Q: The target is an ImmA/IrrE family metallo-endopeptidase from Gammaproteobacteria: MRRRDKFMDELTTLQKILTFLAEIDIEAREAHIEQKTFLPGILIDKGKLIFDKDKMKNPGDLLHEAGHIAVTEFAARGTLSGDVYTAGHSPADEMAAIAWSWAALQFIGLPSQILFHQDGYKGASENYIETFSQGQGFGYPMLVYYGLCLAPETKEGYPSMCSWLRD
The starting minibinder is: MALEELQRLLDELKKLAADDIDKEATEFIRSFIKAIEKEAKKASSEKSYEKLIFVVRQVIKRARRHIRRERKKKEEEKKQ

The predicted pose of the binder on its target:
């Protein structure tokens, strides 16, 4: 076993996620969060993730919020703050972010329930796991359009990614 | 020609969105249509329209499968 692989195997789920985010240049910073947040203990501030380890319940939610950052155009990314829906993200943006976060989960090698946990997604987590495991998710076509991946029918297609951040 | 095909596909999606089986899928489809219409206004080439056509066809395929799945669930509930 290579020394790098053994090092990754010993990391916690949160540490694996943070390592991945750092590798793709999504900044995530630990801080105390006083305000209420849509996802417990996580917010976006000017295109960067802020997380509060004491309030965060599901580290997979970091991937979901990272997905919103990733699918936002580069020129607009630095103004993305707080509740992404108030900031103009639509249901289509939500599904693109979910498809992105599934691809990230597969790349990191984490269990599906880390992202699609029982307390999230309005009770639809098992349906999402089933759908994405079969390659049938709604959101990946926008990722193909953004140039982040190829169609799943192709060699090296979704959920394999060509790039992690939208230009 | 590609723009005409894109419009035909968007009209098909609008019809699928009128199916009230699942609110969340309907909201996604309507939001997606608006996003594609915005991108189509920016498009200036046949190749750009062809990329949009591909994406819309994928969503139509997924939407139809979703609707079939939801209809099967409702039929099973009626048998109870």
């Amino acid at each position: 076993m290579r020394r790098r692989d053994k090092f990754m195997d010993e990391l916690t789920t949160l540490q694996k996620i943070l390592t991945f985010l750092a590798e793709i240049d999504i900044e995530a910073r630990e801080a105390h969060i006083e305000q209420k947040t849509f996802l417990p203990g996580i917010l976006i501030d000017k295109g960067k993730l802020i997380f509060d380890k004491d309030k965060m319940k599901n580290p997979g939610d970091l991937l979901h919020e990272a997905g919103h950052i990733a699918v936002t155009e580069f020129a607009a990314r630095g103004t993305l703050s707080g509740d992404v829906y108030t900031a103009g993200h639509s249901p289509a943006d939500e599904m693109a972010a979910i498809a992105w976060s599934w691809a990230a989960l597969q790349f990191i090698g984490l269990p599906s329930q880390i992202l699609f946990h029982q307390d999230g997604y309005k009770g639809a987590s098992e349906n999402y796991i089933e759908t994405f495991s079969q390659g049938q998710g709604f959101g990946y076509p926008m990722l193909v359009y953004y140039g982040l991946c190829l169609a799943p029918e192709t060699k090296e297609g979704y959920p394999s990614m060509c790039s992690w951040l939208r230009d | 020609m590609a723009l005409e095909e894109l419009q035909r596909l968007l009209d098909e999606l609008k019809k699928l969105a009128a199916d009230d089986i699942d609110k969340e899928a309907t909201e996604f489809i309507r939001s997606f249509i608006k996003a594609i219409e915005k991108e189509a206004k920016k498009a200036s080439s046949e190749k750009s329209y062809e990329k949009l056509i591909f994406v819309v066809r994928q969503v139509i395929k997924r939407a139809r499968r979703h609707i079939r799945r939801e209809r099967k669930k409702k039929e099973e509930e009626k048998k109870q």

A: Every structure and binding effect described here is computed, not measured.

Q: Is L52H with V55T favourable or unfavourable for binding?

A: Predicted unfavourable, so the start remains the baseline. On the binder's third helix, L52 rests against target Y145, and V55 against P141 and Y145. The mutant has no reliable pose, perhaps because polar side chains suit these rings poorly.

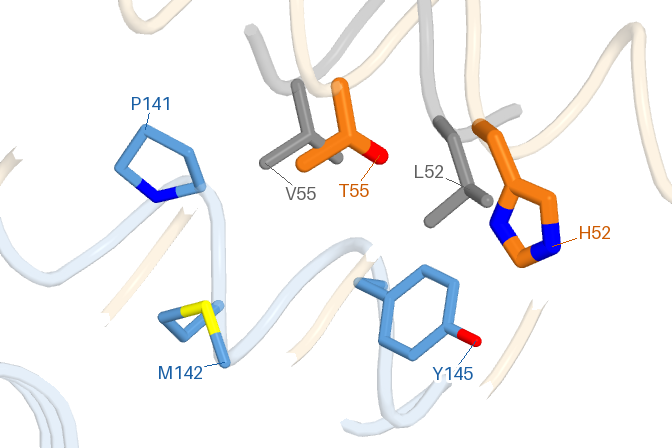
L52H and V55T near target P141, M142 and Y145, with old side chains gray, new ones orange and target residues blue. Only one of the repeated predictions is pictured each time, with dashes for its possible hydrogen bonds; the description keeps to bonds found in a majority of the models.

Q: Were the binder to carry E24Y and A63F, how would it fare?

A: Likely on par with the baseline, which stays. Position 24, on the second helix, goes from no steady contact to grazing target K122. Binder F63 leans on target F138, which alanine only brushes, without evident gain.

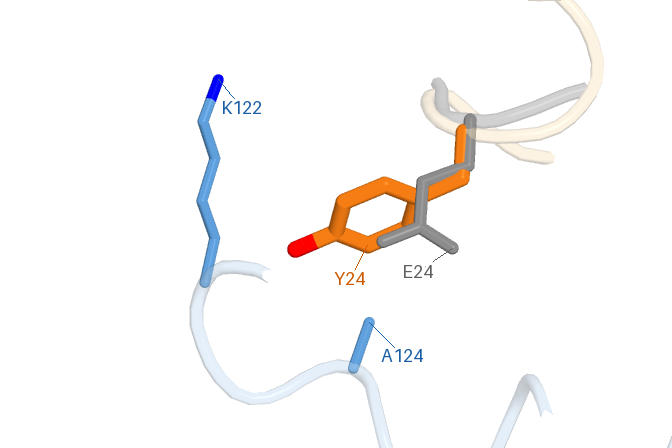
E24Y near target K122 and A124, with the old binder laid onto the new pose.

Q: Is A35E an improvement or a regression?

A: Neither in the predictions, so it is dropped. Binder A35 has no steady contact, while glutamate sits near the like-charged target D93. A new salt bridge from binder E39 to target R166 may offset that repulsion.

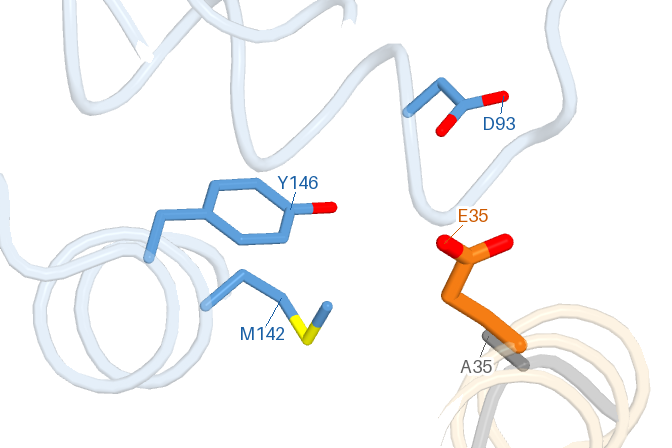
A35E near target D93, M142 and Y146.

Q: Could L52W, V59L and A63V together cost the binder some grip?

A: Yes, the predicted grip loosens, and the baseline stands. The original residues touch target Y145, P141 and, faintly, F138, respectively. All three grow, so crowding is plausible, but the mutant's pose is too uncertain to tell.

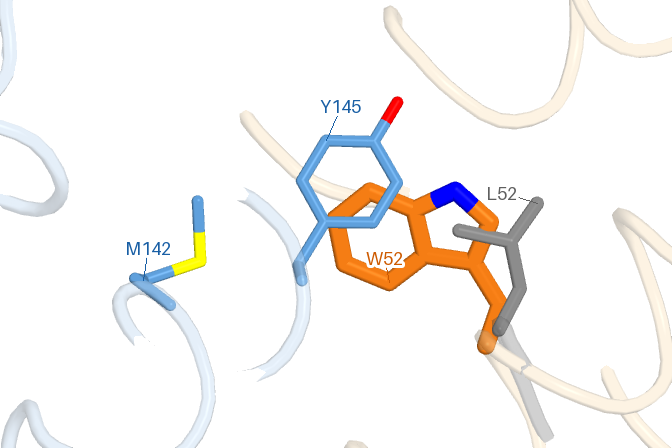
L52W near target M142 and Y145.

Q: Are F28Q, S31A and Q58L together favourable or unfavourable?

A: Strongly favourable in the predictions, and this becomes the baseline. Binder Q28 keeps phenylalanine's contacts with target M95 and F138 but leaves A92. A31 gives up serine's hydrogen bonds to target S90 and A92 while staying against P91. L58 trades a hydrogen bond to target Y140 and contact with P141 for V144 and A151. Binder F54 also reaches V144, while R62 leaves Y140. Better nonpolar packing may outweigh the lost hydrogen bonds, though no single mutation can be credited.

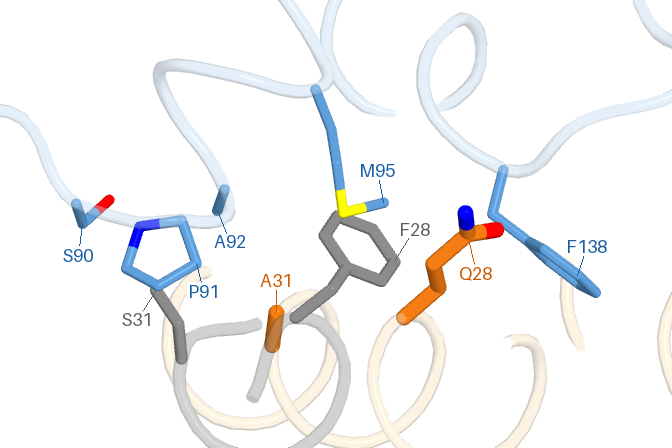
F28Q and S31A near target S90, P91, A92, M95 and F138.

Q: How would a binder carrying I29V fare?

A: Likely level with the baseline, so I29 stays. Both side chains meet target F138, suggesting the extra carbon matters little. Binder R62 regains its hydrogen bond to target Y140, to no clear benefit.

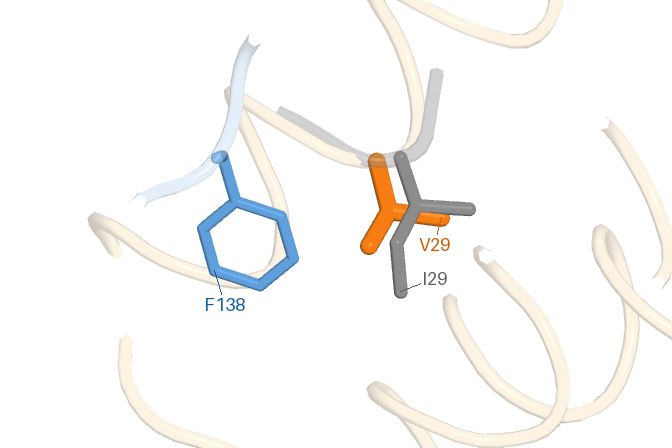
I29V beside target F138.

Q: For binding, is R62L an improvement or a regression?

A: A predicted improvement, and it joins the baseline. On the third helix, leucine loses arginine's hydrogen bond to target Q136, keeps contact with Q136 and F138, and adds Y140. Binder R69 now hydrogen-bonds to Q136. A compact nonpolar side chain probably suits this aromatic surface better than a charge does.

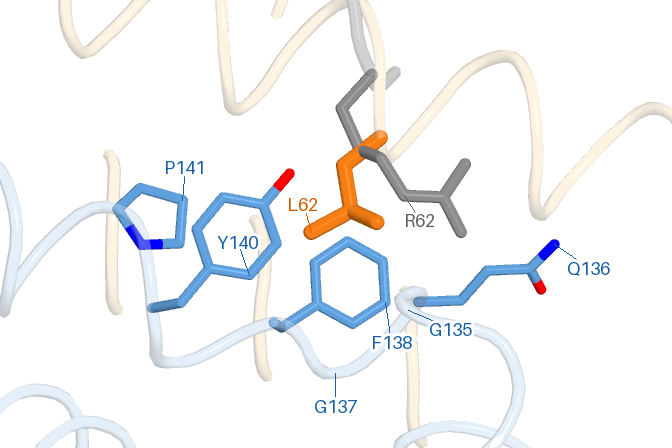
R62L near target Q136, F138, Y140 and P141.

Q: Could I29F, E39N and K51T together weaken the grip?

A: Yes, the predicted grip loosens sharply, and all are discarded. Binder F29 still meets target F138, and N39 retains glutamate's hydrogen bond and contact with target Y145. T51 touches Y145 but loses lysine's hydrogen bond to its backbone, and binder K73 loses a salt bridge to target E130. Those losses may contribute, though they hardly explain so large a drop.

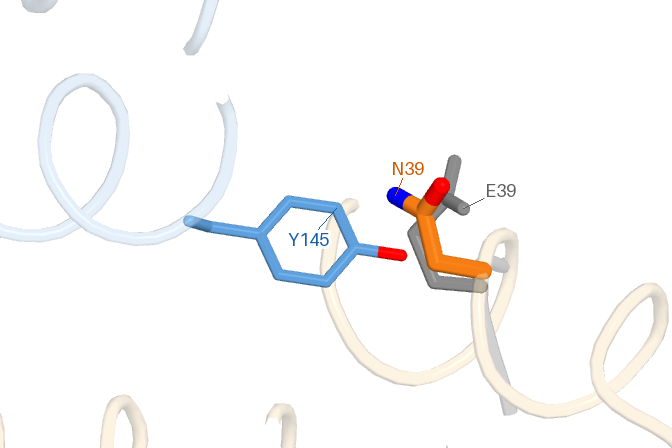
E39N beside target Y145.

Q: Is the mutant with A31K, L62Y and A63D favourable or unfavourable?

A: Very unfavourable by prediction, leaving the baseline unchanged. Binder K31 still meets target P91, but Y62 merely grazes Y140, abandoning leucine's contacts with Q136 and F138. D63 loses alanine's faint touch on F138. Binder A25 and H66 also leave F138, and L58 loses a contact with P141. Added bulk and charge seem to disrupt this nonpolar patch.

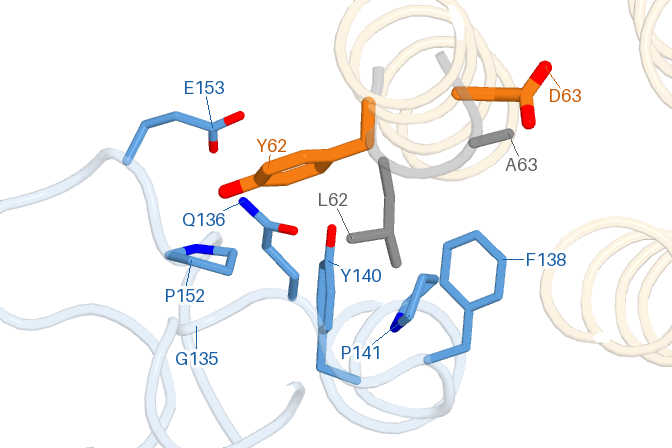
L62Y and A63D near target Q136, F138, Y140 and P141.

Q: Were the binder to carry Q28N, how would it compare?

A: Likely on par, so Q28 remains. The shorter amide still lies against target M95 and F138, suggesting some latitude in length.

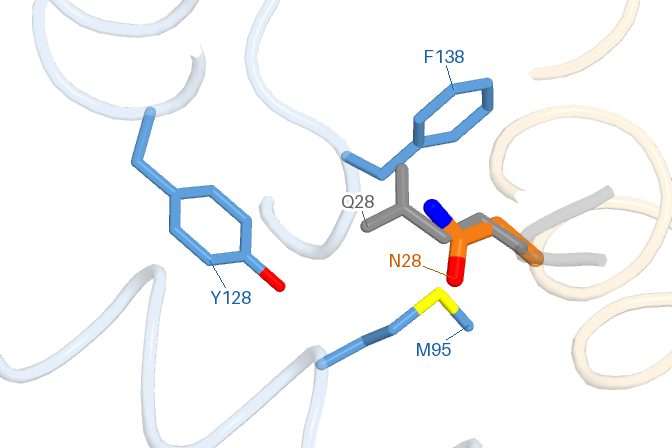
Q28N near target M95, Y128 and F138.

Q: Is R69M an improvement or a regression?

A: Neither; its predicted binding matches the baseline, which keeps R69. Arginine forms a salt bridge with target E130 and hydrogen bonds with Q134 and Q136, whereas methionine just skims Q136. Such polar links may add little because water competes for them.

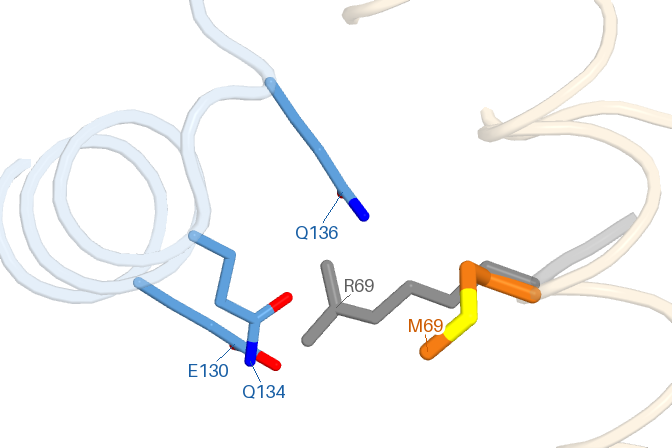
R69M near target E130, Q134 and Q136.

Q: Could E24F cost the binder some of its hold?

A: No, the predicted hold stays as before, as does the baseline. Glutamate only brushes target Y128, while phenylalanine settles against A124, N127 and Y128. As with tyrosine, a ring here brings no evident gain.

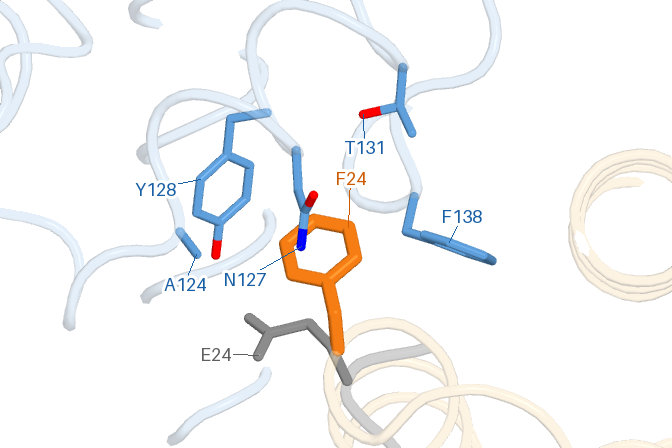
E24F near target A124, N127 and Y128.

Q: Is V59F with R65A favourable or unfavourable?

A: Predicted favourable, and both enter the baseline. Binder V59 meets only target P141, while phenylalanine also reaches M95 and F138. Binder R65 has no steady contact by now, and alanine just grazes target Q136. Binder V55 gains target V144 and L58 gains Y140, while A25 and I29 leave F138. The ring plausibly fills a nonpolar hollow, though its effect is not isolated.

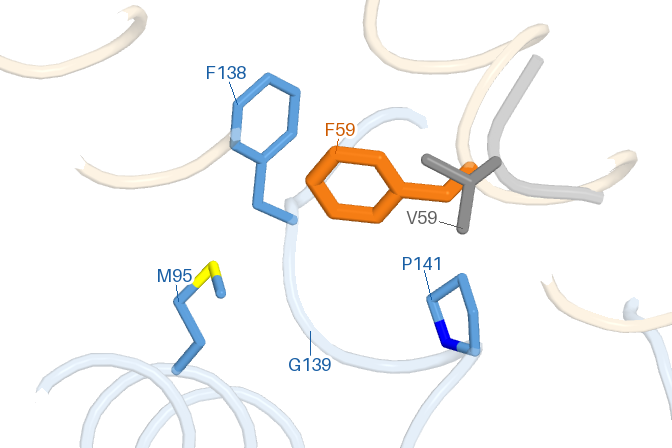
V59F near target M95, F138 and P141.

Q: How would the binder fare with A35E and I36M?

A: Likely about the same, and neither is kept. Binder A35 now touches target M142; glutamate keeps that and adds A92, but again approaches the negative D93. Binder M36 reaches M142, which isoleucine does not steadily touch. Packing and repulsion may cancel.

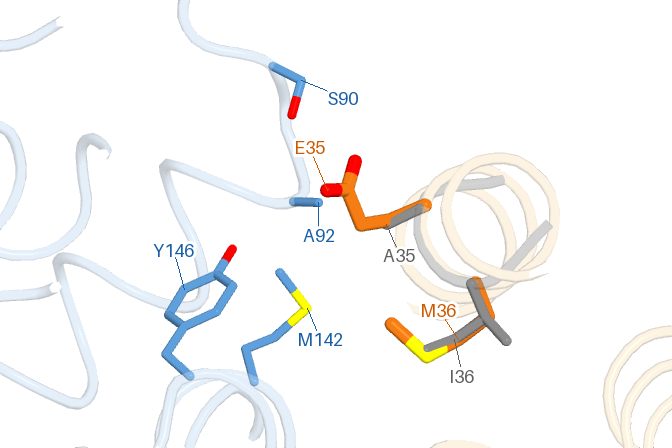
A35E and I36M near target S90, A92, M142 and Y146.

Q: Is the mutant with K34E, E39K and E75A an improvement or a regression?

A: Neither; it is predicted to equal the baseline, which stays. Binder positions 34 and 75 make no steady contact before or after. K39 still lies on target Y145 but loses glutamate's hydrogen bond and nears the positive R166, suggesting that bond is dispensable.

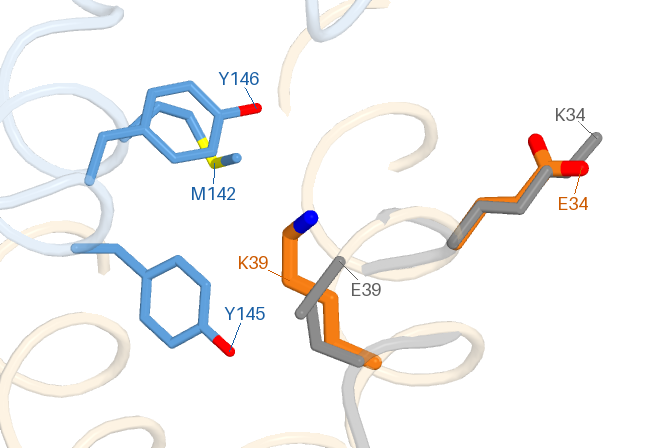
E39K and K34E, with target M142, Y145 and Y146.

Q: Could A63V alone loosen the grip?

A: No, the computed grip is unchanged, and A63 stays. Either residue only skims target F138. Binder L58 loses target Y140 and F59 loses M95, at no clear cost. This hints that the earlier decline with A63V came from L52W or V59L, though the baseline has since changed.

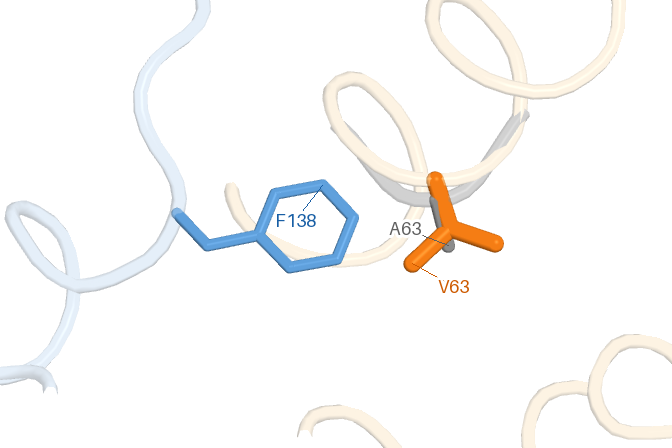
A63V beside target F138.

Q: Are F59L, K61R and A65S together favourable or unfavourable?

A: Unfavourable in the predictions, so the baseline holds. Binder L59 keeps target P141 but loses M95 and F138. R61 preserves lysine's salt bridge to target E153, and S65 turns a light touch on Q136 into a hydrogen bond. Binder A25 and I29 return to F138 and F32 reaches M95, but V55 leaves V144 and L58 leaves Y140. Losing the ring is the likeliest cause, though unproven.

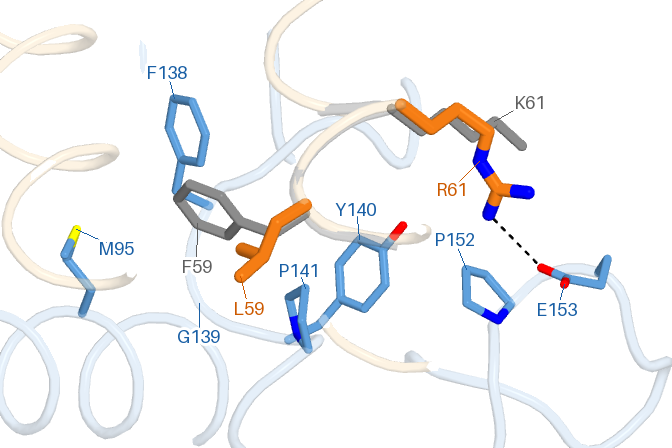
F59L and K61R near target M95, F138, P141 and E153.

Q: Which design is best overall?

A: The one carrying F28Q, S31A, Q58L, V59F, R62L and R65A, which has a confident modelled interface and is predicted to bind far better than the start: MALEELQRLLDELKKLAADDIDKEATEQIRAFIKAIEKEAKKASSEKSYEKLIFVVRLFIKLARAHIRRERKKKEEEKKQ

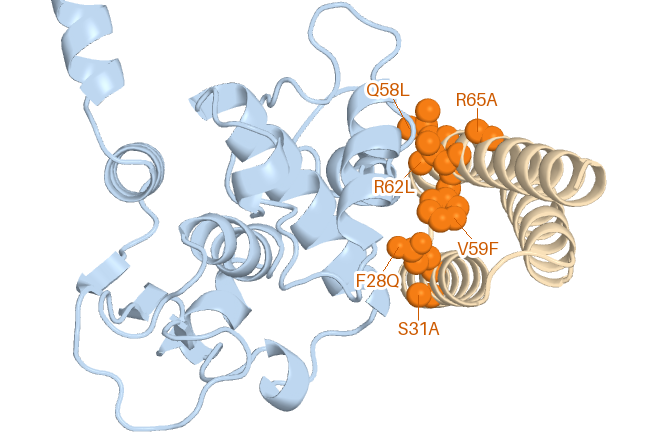
The final complex, with the target pale blue, the binder pale orange and side chains that differ from the start as orange spheres.

Q: What does this target want from a binder?

A: The predictions favour nonpolar coverage of target M95, F138, Y140, P141, V144 and Y145, mainly from the binder's third helix. That means leucine at 62, the one gain isolated to a single mutation, and probably leucine at 58 and phenylalanine at 59, supported by L52, F54 and V55. On the second helix, an amide at 28 and alanine at 31 suit the surface around target M95 and P91, while F32 covers M142.

Binder K51 and E39 hydrogen-bond to target Y145, and K61 pairs with E153, but the polar bonds at 39 and 69 appear optional, and extra contact at 24, 35, 36 or 63 brings no predicted gain. The changes to avoid, all judged within combinations, are polar residues at 52 and 55, tryptophan at 52, leucine at 59, tyrosine at 62 with charges at 31 and 63, and I29F with E39N and K51T.